User: The target is the CheC domain protein from Rubinisphaera.

Target sequence: MNNGQAAQRTTEILNPVIQATRETFELMLDCAIEKVGVSLLEATDEQNDILATIALTGETNGSICLQFPRQTAFGVVERLVQIEPEEVDDLVCDCIGELANVIGGGTKSKLQQFALTLGLPQIVRTHSLRKCFAHEAQPLCLSYNSGLGPFHIAFAFENEGETNSAVSRAV

Starting binder: MIEEKMDRFLEIMKDYGSEVFLQYFDFYYELVKNILLGKIPKERIQRFLEFKIKNPPKGADVDKIKKIKEEVEKLI

Backbone model:
């Protein structure tokens, strides 16, 4: 298995994130999406990207980060509110933030076993997607295509085994 | 008139708005405006509001969210 430590917790959370993302785009944006890849998150260029990160805390702790190229974010805003943005402004950030809230909330509702609490989204425009996660985290990255443009969803949750599985395996 | 209805929306937000909505104020303002202009179906804001009621963020006053939904539905 690919190191094994992330597989159990990540598998439990992966499908809920995929389902919440699809439901959000279909129901809120009337937009079909196509998942085109799943990979470990690596350092990437952040040019023309808007990031929204949202924490989920409870019996496990983690975060979900949405990454939109600028043109995809503008497409989302146009679909949501019928306004054509000329720059990344408060309206763009509000729209992307509310989308993060819906995806995070949908994920929370599909993971009731962890009794999660949803934090407030933070919009980030100054660093790469990888920097939204702790150095020791092993985030997964979901790559999507859509009629509004490409985008990524990255997430990582504490796996009781990620830090503790090195200890457990040494036993 | 749309202007009068947008003034009513502002009153609804003044009476029942919370950080949950004020954080996204520009989104909700433009959404209501474009629904009233006939550019967006009213189901869109209903779905966002129903979602917030079902999945309230930490510290949200669900009764106020329900009141916003009721008053906005009268408006649109």
């Amino acid at each position: 298995m690919n190191n094994g430590q992330a597989a159990q917790r990540t598998t439990e959370i992966l499908n809920p994130v995929i389902q919440a993302t699809r439901e959000t785009f279909e129901l809120m944006l009337d937009c079909a999406i196509e998942k085109v890849g799943v990979s470990l998150l690596e350092a990437t260029d952040e040019q023309n990207d808007i990031l929204a990160t949202i924490a989920l805390t409870g019996e496990t702790n983690g975060s979900i980060c949405l990454q939109f190229p600028r043109q995809t974010a503008f497409g989302v805003v146009e679909r949501l509110v019928q306004i054509e943005p000329e720059e990344v402004d408060d309206l763009v950030c509000d729209c992307i933030g509310e989308l993060a809230n819906v995806i995070g909330g949908g994920t929370k509702s599909k993971l009731q076993q962890f009794a999660l609490t949803l934090g407030l989204p933070q919009i980030v425009r100054t660093h790469s997607l990888r920097k939204c996660f702790a150095h020791e985290a092993q985030p997964l990255c979901l790559s999507y295509n859509s009629g509004l443009g490409p985008f990524h969803i990255a997430f990582a949750f504490e796996n009781e085994g990620e830090t503790n599985s090195a200890v457990s395996r040494a036993v | 008139m749309i202007e009068e209805k947008m003034d009513r929306f502002l009153e609804i937000m003044k009476d029942y708005g919370s950080e949950v909505f004020l954080q996204y104020f520009d989104f909700y303002y433009e959404l209501v405006k474009n629904i009233l202009l006939g550019k967006i179906p009213k189901e869109r804001i209903q779905r966002f509001l129903e979602f917030k009621i079902k999945n309230p963020p930490k510290g949200a006053d669900v009764d106020k969210i329900k009141k916003i939904k009721e008053e906005v539905e009268k408006l649109i």

Model: All structures and binding outcomes here are computer predictions, not measurements.

User: Does changing the binder's Y to I at position 28 improve binding?

Model: No, a large regression is predicted. Y28, in helix 3, hydrogen-bonds to the target's E98 and rests against it. Isoleucine cannot make that bond, which may explain why the variant has no reliably modelled binding position.

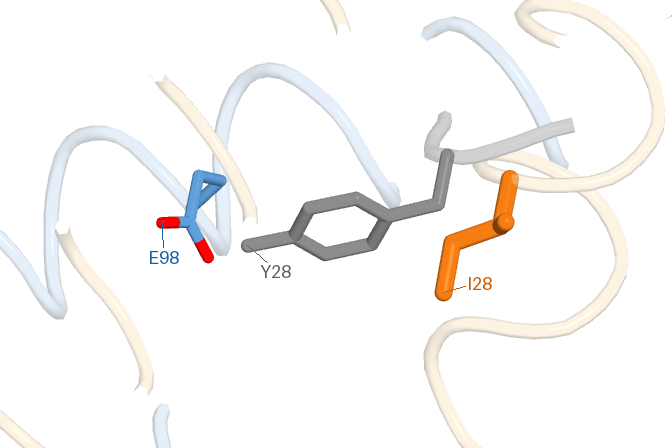
Y to I at position 28 near E98, with the old side chain gray, the new orange and target residues blue. Only one of the repeated predictions is pictured each time, with dashes for its possible hydrogen bonds; the text goes by what most predictions agree on, which may be fewer bonds.

User: Is E to L at position 30 an improvement over the reference, still the starting design?

Model: No, it's a predicted step backward. E30 lies against the target's V81, I83 and L91, while leucine touches only L91. Reach seems to matter more here than added hydrophobicity.

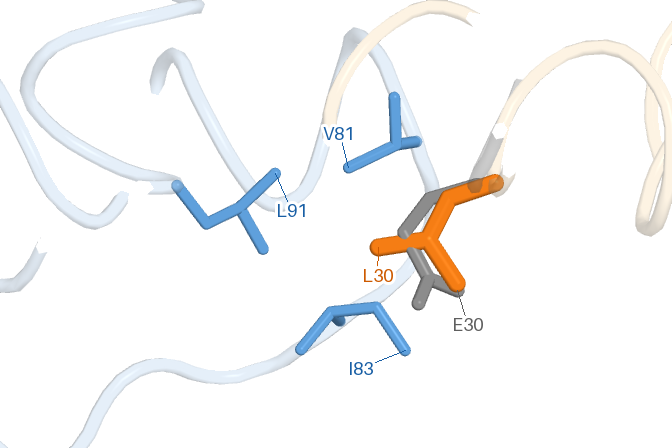
E to L at position 30, with target V81, I83 and L91.

User: Would A in place of R at position 47 make a stronger or weaker candidate?

Model: Weaker, the prediction suggests. Alanine still touches the target's M28 from helix 4, but loses arginine's hydrogen bond to the target's L27 backbone.

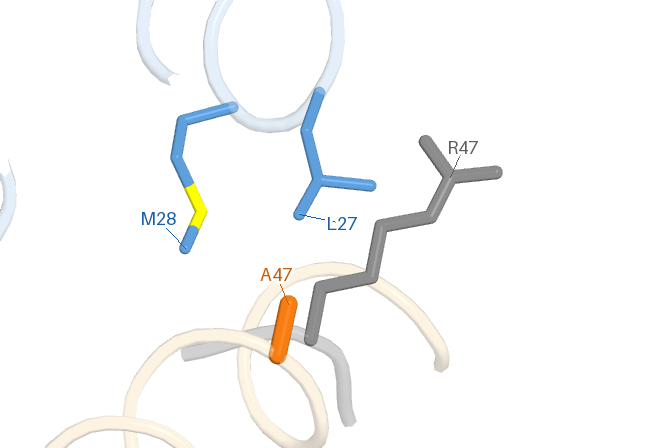
R to A at position 47, with target L27 and M28.

User: Does Q to K at position 23 leave less affinity?

Model: No, it is predicted to hold more, and becomes the reference. Both side chains hydrogen-bond from helix 2 to the target's P121 backbone, so that contact doesn't explain the gain.

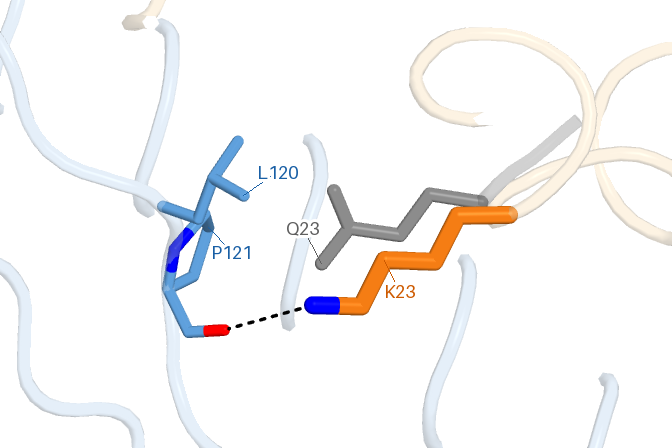
Q to K at position 23, with target L120 and P121.

User: Is binding preserved, improved or reduced following K to N at position 23?

Model: Reduced, as modelled. The shorter asparagine loses the bond to the target's P121 and only grazes its D94 and L120, apparently falling short in this setting.

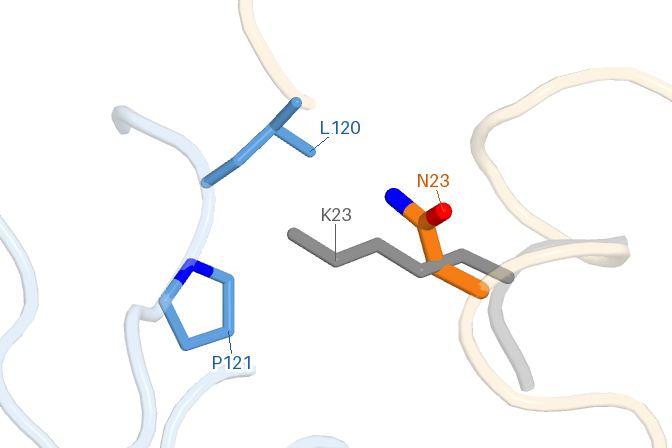
K to N at position 23, with target L120 and P121.

User: Do L to M at position 31 and K to N at position 58 improve binding?

Model: No, the pair is a large predicted regression. Position 31 still touches the target's V81, and loop position 58 keeps its backbone bond to L118 while adding contact with T117. The binder's I40 loses V81, but that hardly explains so large a drop, and neither substitution can be singled out.

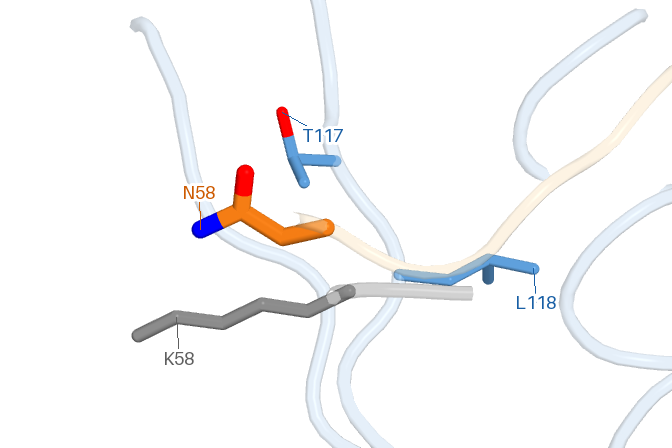
K to N at position 58, with target T117 and L118.

User: Do F to A at position 48 and F to W at position 51 beat the reference?

Model: No, they're a big step backward in the prediction. F48 nestles among the target's M28, L80, E98 and V102, whereas alanine just brushes E98. W51 gains a backbone bond to V102 and contact with G106, but leaves M28 and G105. The binder's Y24, Y28 and R47 lose contacts too, suggesting the pair disrupts the hydrophobic fit.

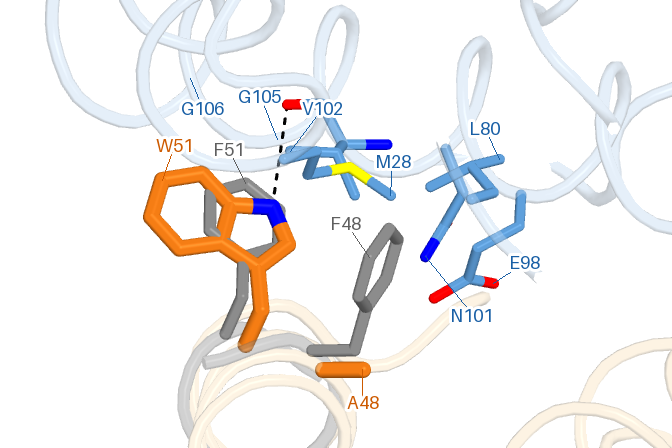
F to A at position 48 and F to W at position 51, with target M28, L80, E98 and V102.

User: Would K to Q at position 23 with F to N at position 51 be stronger or weaker?

Model: Weaker, it seems from the model. Q23 keeps the bond to the target's P121, while N51 holds V102 but loses M28 and G105. Restoring glutamine undoes an earlier gain, so N51 need not be responsible.

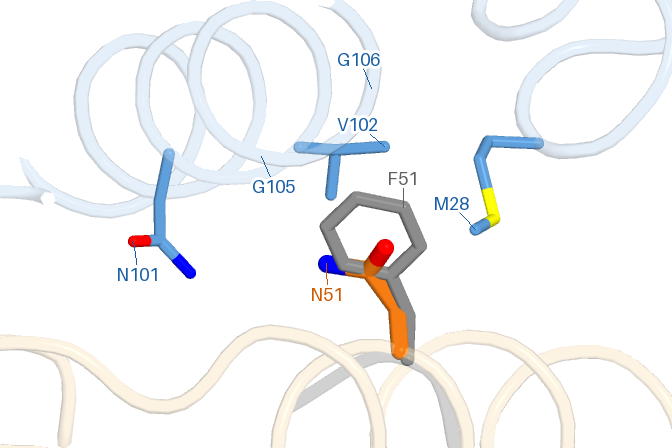
F to N at position 51, with target M28, V102 and G105.

User: Do Y to E at position 24 and R to M at position 47 leave less affinity?

Model: Yes, less is predicted. Loop residue 24 keeps its bond to the target's N101, but loses D94, G97 and P121 and puts a negative charge beside E98. M47 touches the target's L27 and M28. Repulsion is plausible, though the substitutions aren't separated.

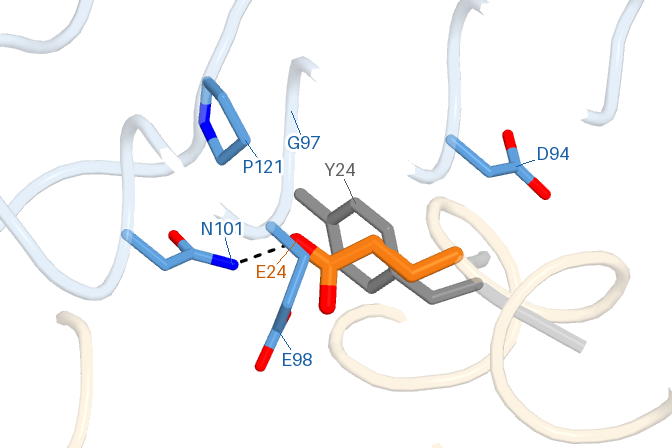
Y to E at position 24, with target D94, G97, E98, N101 and P121.

User: Is binding preserved, improved or reduced following K to R at position 52?

Model: Sharply reduced, by prediction. Both residues form a salt bridge from helix 4 to the target's E98, so the contacts leave this unexplained. Arginine's bulkier tip may fit poorly.

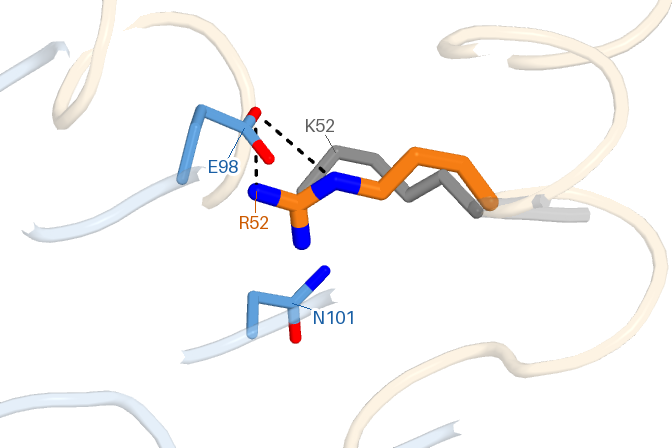
K to R at position 52, with target E98 and N101.

User: Does F to I at position 27 improve binding?

Model: No, a large regression is expected. Isoleucine keeps the target's D94, C95 and E98 but misses L80 and V81, and the binder's neighboring D26 loses its contacts. The ring's reach probably helps seat helix 3.

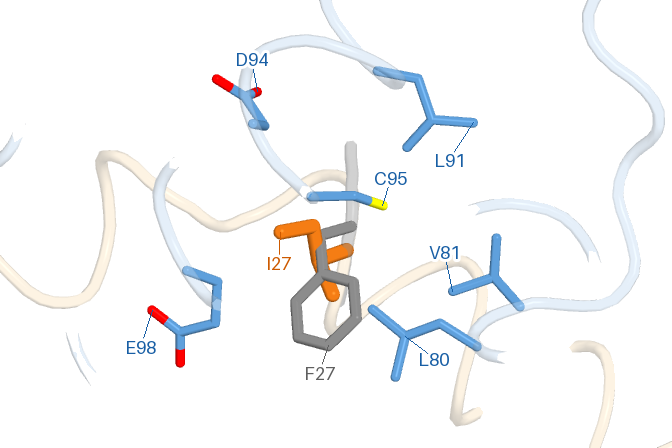
F to I at position 27, with target L80, V81, D94, C95 and E98.

User: Are K to N at position 23 and Y to T at position 24 an improvement over the reference?

Model: Yes, a predicted improvement, and the new reference. T24 gives up the target's N101 and P121, stays against D94, G97 and E98, and hydrogen-bonds to E98. N23 now touches P121 and bonds to its backbone. Since N23 alone fared worse, threonine makes the difference in this pairing, perhaps by letting asparagine approach.

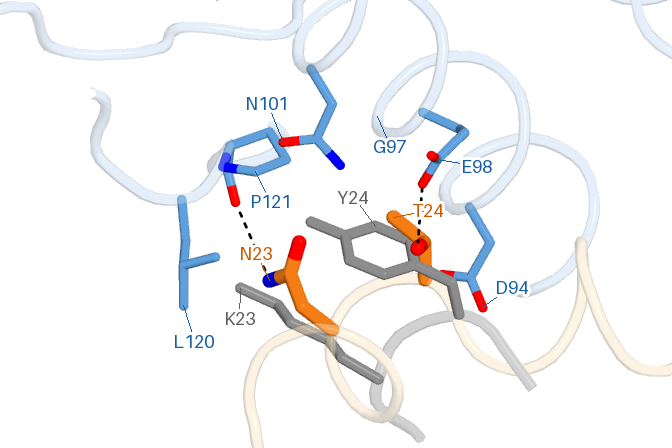
K to N at position 23 and Y to T at position 24, with target D94, E98 and P121.

User: Would P to S at position 57 be stronger or weaker?

Model: Neither; it looks equivalent in the model, so the reference stays. The loop proline rests on the target's L120, while serine only skims that area, suggesting a dispensable contact.

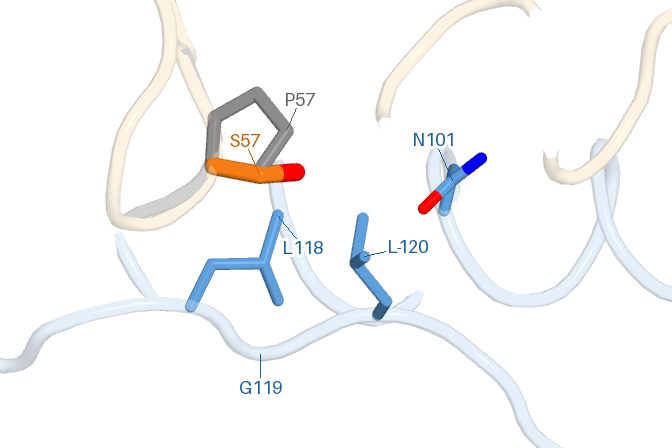
P to S at position 57, with target L118, G119 and L120.

User: Do D to N at position 26 and Q to E at position 46 leave less affinity?

Model: No, predicted affinity is about the same. N26 removes a negative charge near the target's D90 and D94 and adds a hydrogen bond to D94, but loses contact with D90. Position 46 has no stable target contact either way.

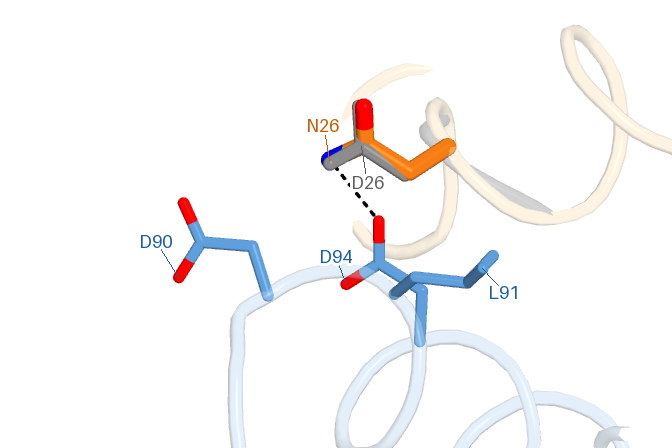
D to N at position 26, with target D90, L91 and D94.

User: Is binding preserved, improved or reduced with only D to N at position 26?

Model: Preserved, as computed. Both residues touch the target's L91 and make a backbone bond with D94, which may matter more than their charge.

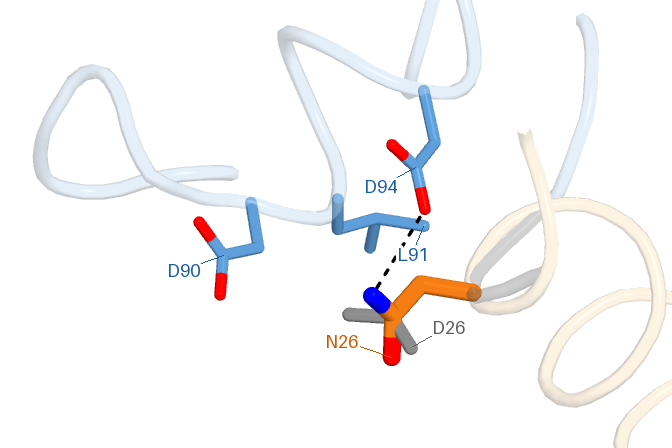
D to N at position 26, with target D90, L91 and D94.

User: Does D to N at position 26 with F to D at position 51 improve binding?

Model: No; predicted binding is neither better nor worse. N26 behaves as before, and D51 loses the target's G105 but keeps M28 and V102. An aromatic ring at 51 appears unnecessary here.

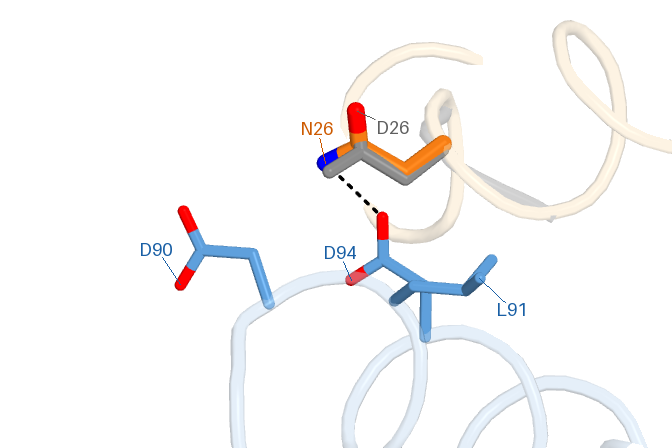
D to N at position 26, with target D90, L91 and D94.

User: Is L to I at position 75 an improvement over the reference?

Model: No, it's predicted to be on par. Neither side chain, in helix 5, makes lasting contact with the target.

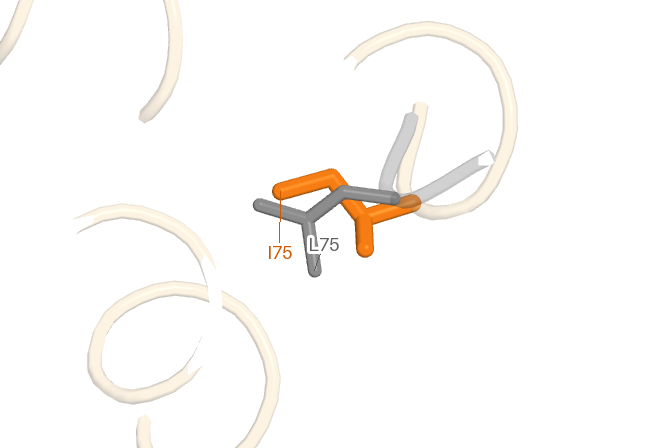
L to I at position 75, with no target residue close enough to draw.

User: Would R to K at position 44 with F to Y at position 48 be stronger or weaker?

Model: Much weaker, the model suggests. K44 trades arginine's bonds to the target's R79 and L80 backbones for a bond to the M28 backbone. Y48 bonds to E98 but leaves M28 and L80, and the binder's F51 also loses M28. Either substitution could be unseating helix 4.

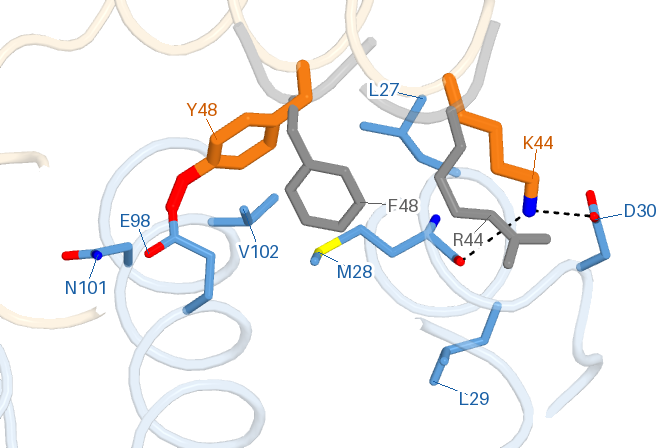
R to K at position 44 and F to Y at position 48, with target M28, E98 and V102.

User: Which design is best overall, and what does this target want?

Model: The best carries Q to N at position 23 and Y to T at position 24. Its interface is confidently modelled, and its predicted binding is far better than the start's.

Final binder: MIEEKMDRFLEIMKDYGSEVFLNTFDFYYELVKNILLGKIPKERIQRFLEFKIKNPPKGADVDKIKKIKEEVEKLI

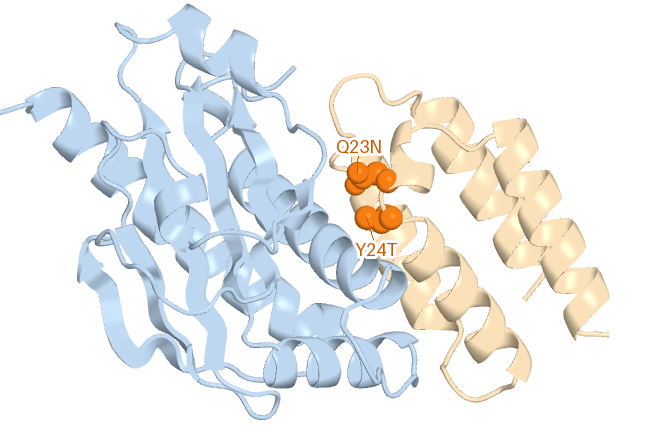
The final complex, with the target pale blue, the binder pale orange and the changed side chains as orange spheres.

The predictions favor surrounding the target's E98 with polar partners: the binder's Y28, T24 and K52, where even arginine fares badly. They favor phenylalanine at binder position 27, reaching the target's L80 and V81, and probably at 48, against M28, L80 and V102. Binder E30 is preferred for spanning the target's V81, I83 and L91. Hydrogen bonds to the target's backbone also seem useful, from N23 when paired with T24, from R47 and probably from R44, though 44 and 48 change only alongside other positions.

Binder positions 26, 46, 51, 57 and 75 tolerate some change without predicted gain. The predictions argue against isoleucine at 27 or 28, leucine at 30, alanine at 47 and, less certainly, a negative charge at 24 beside the target's E98.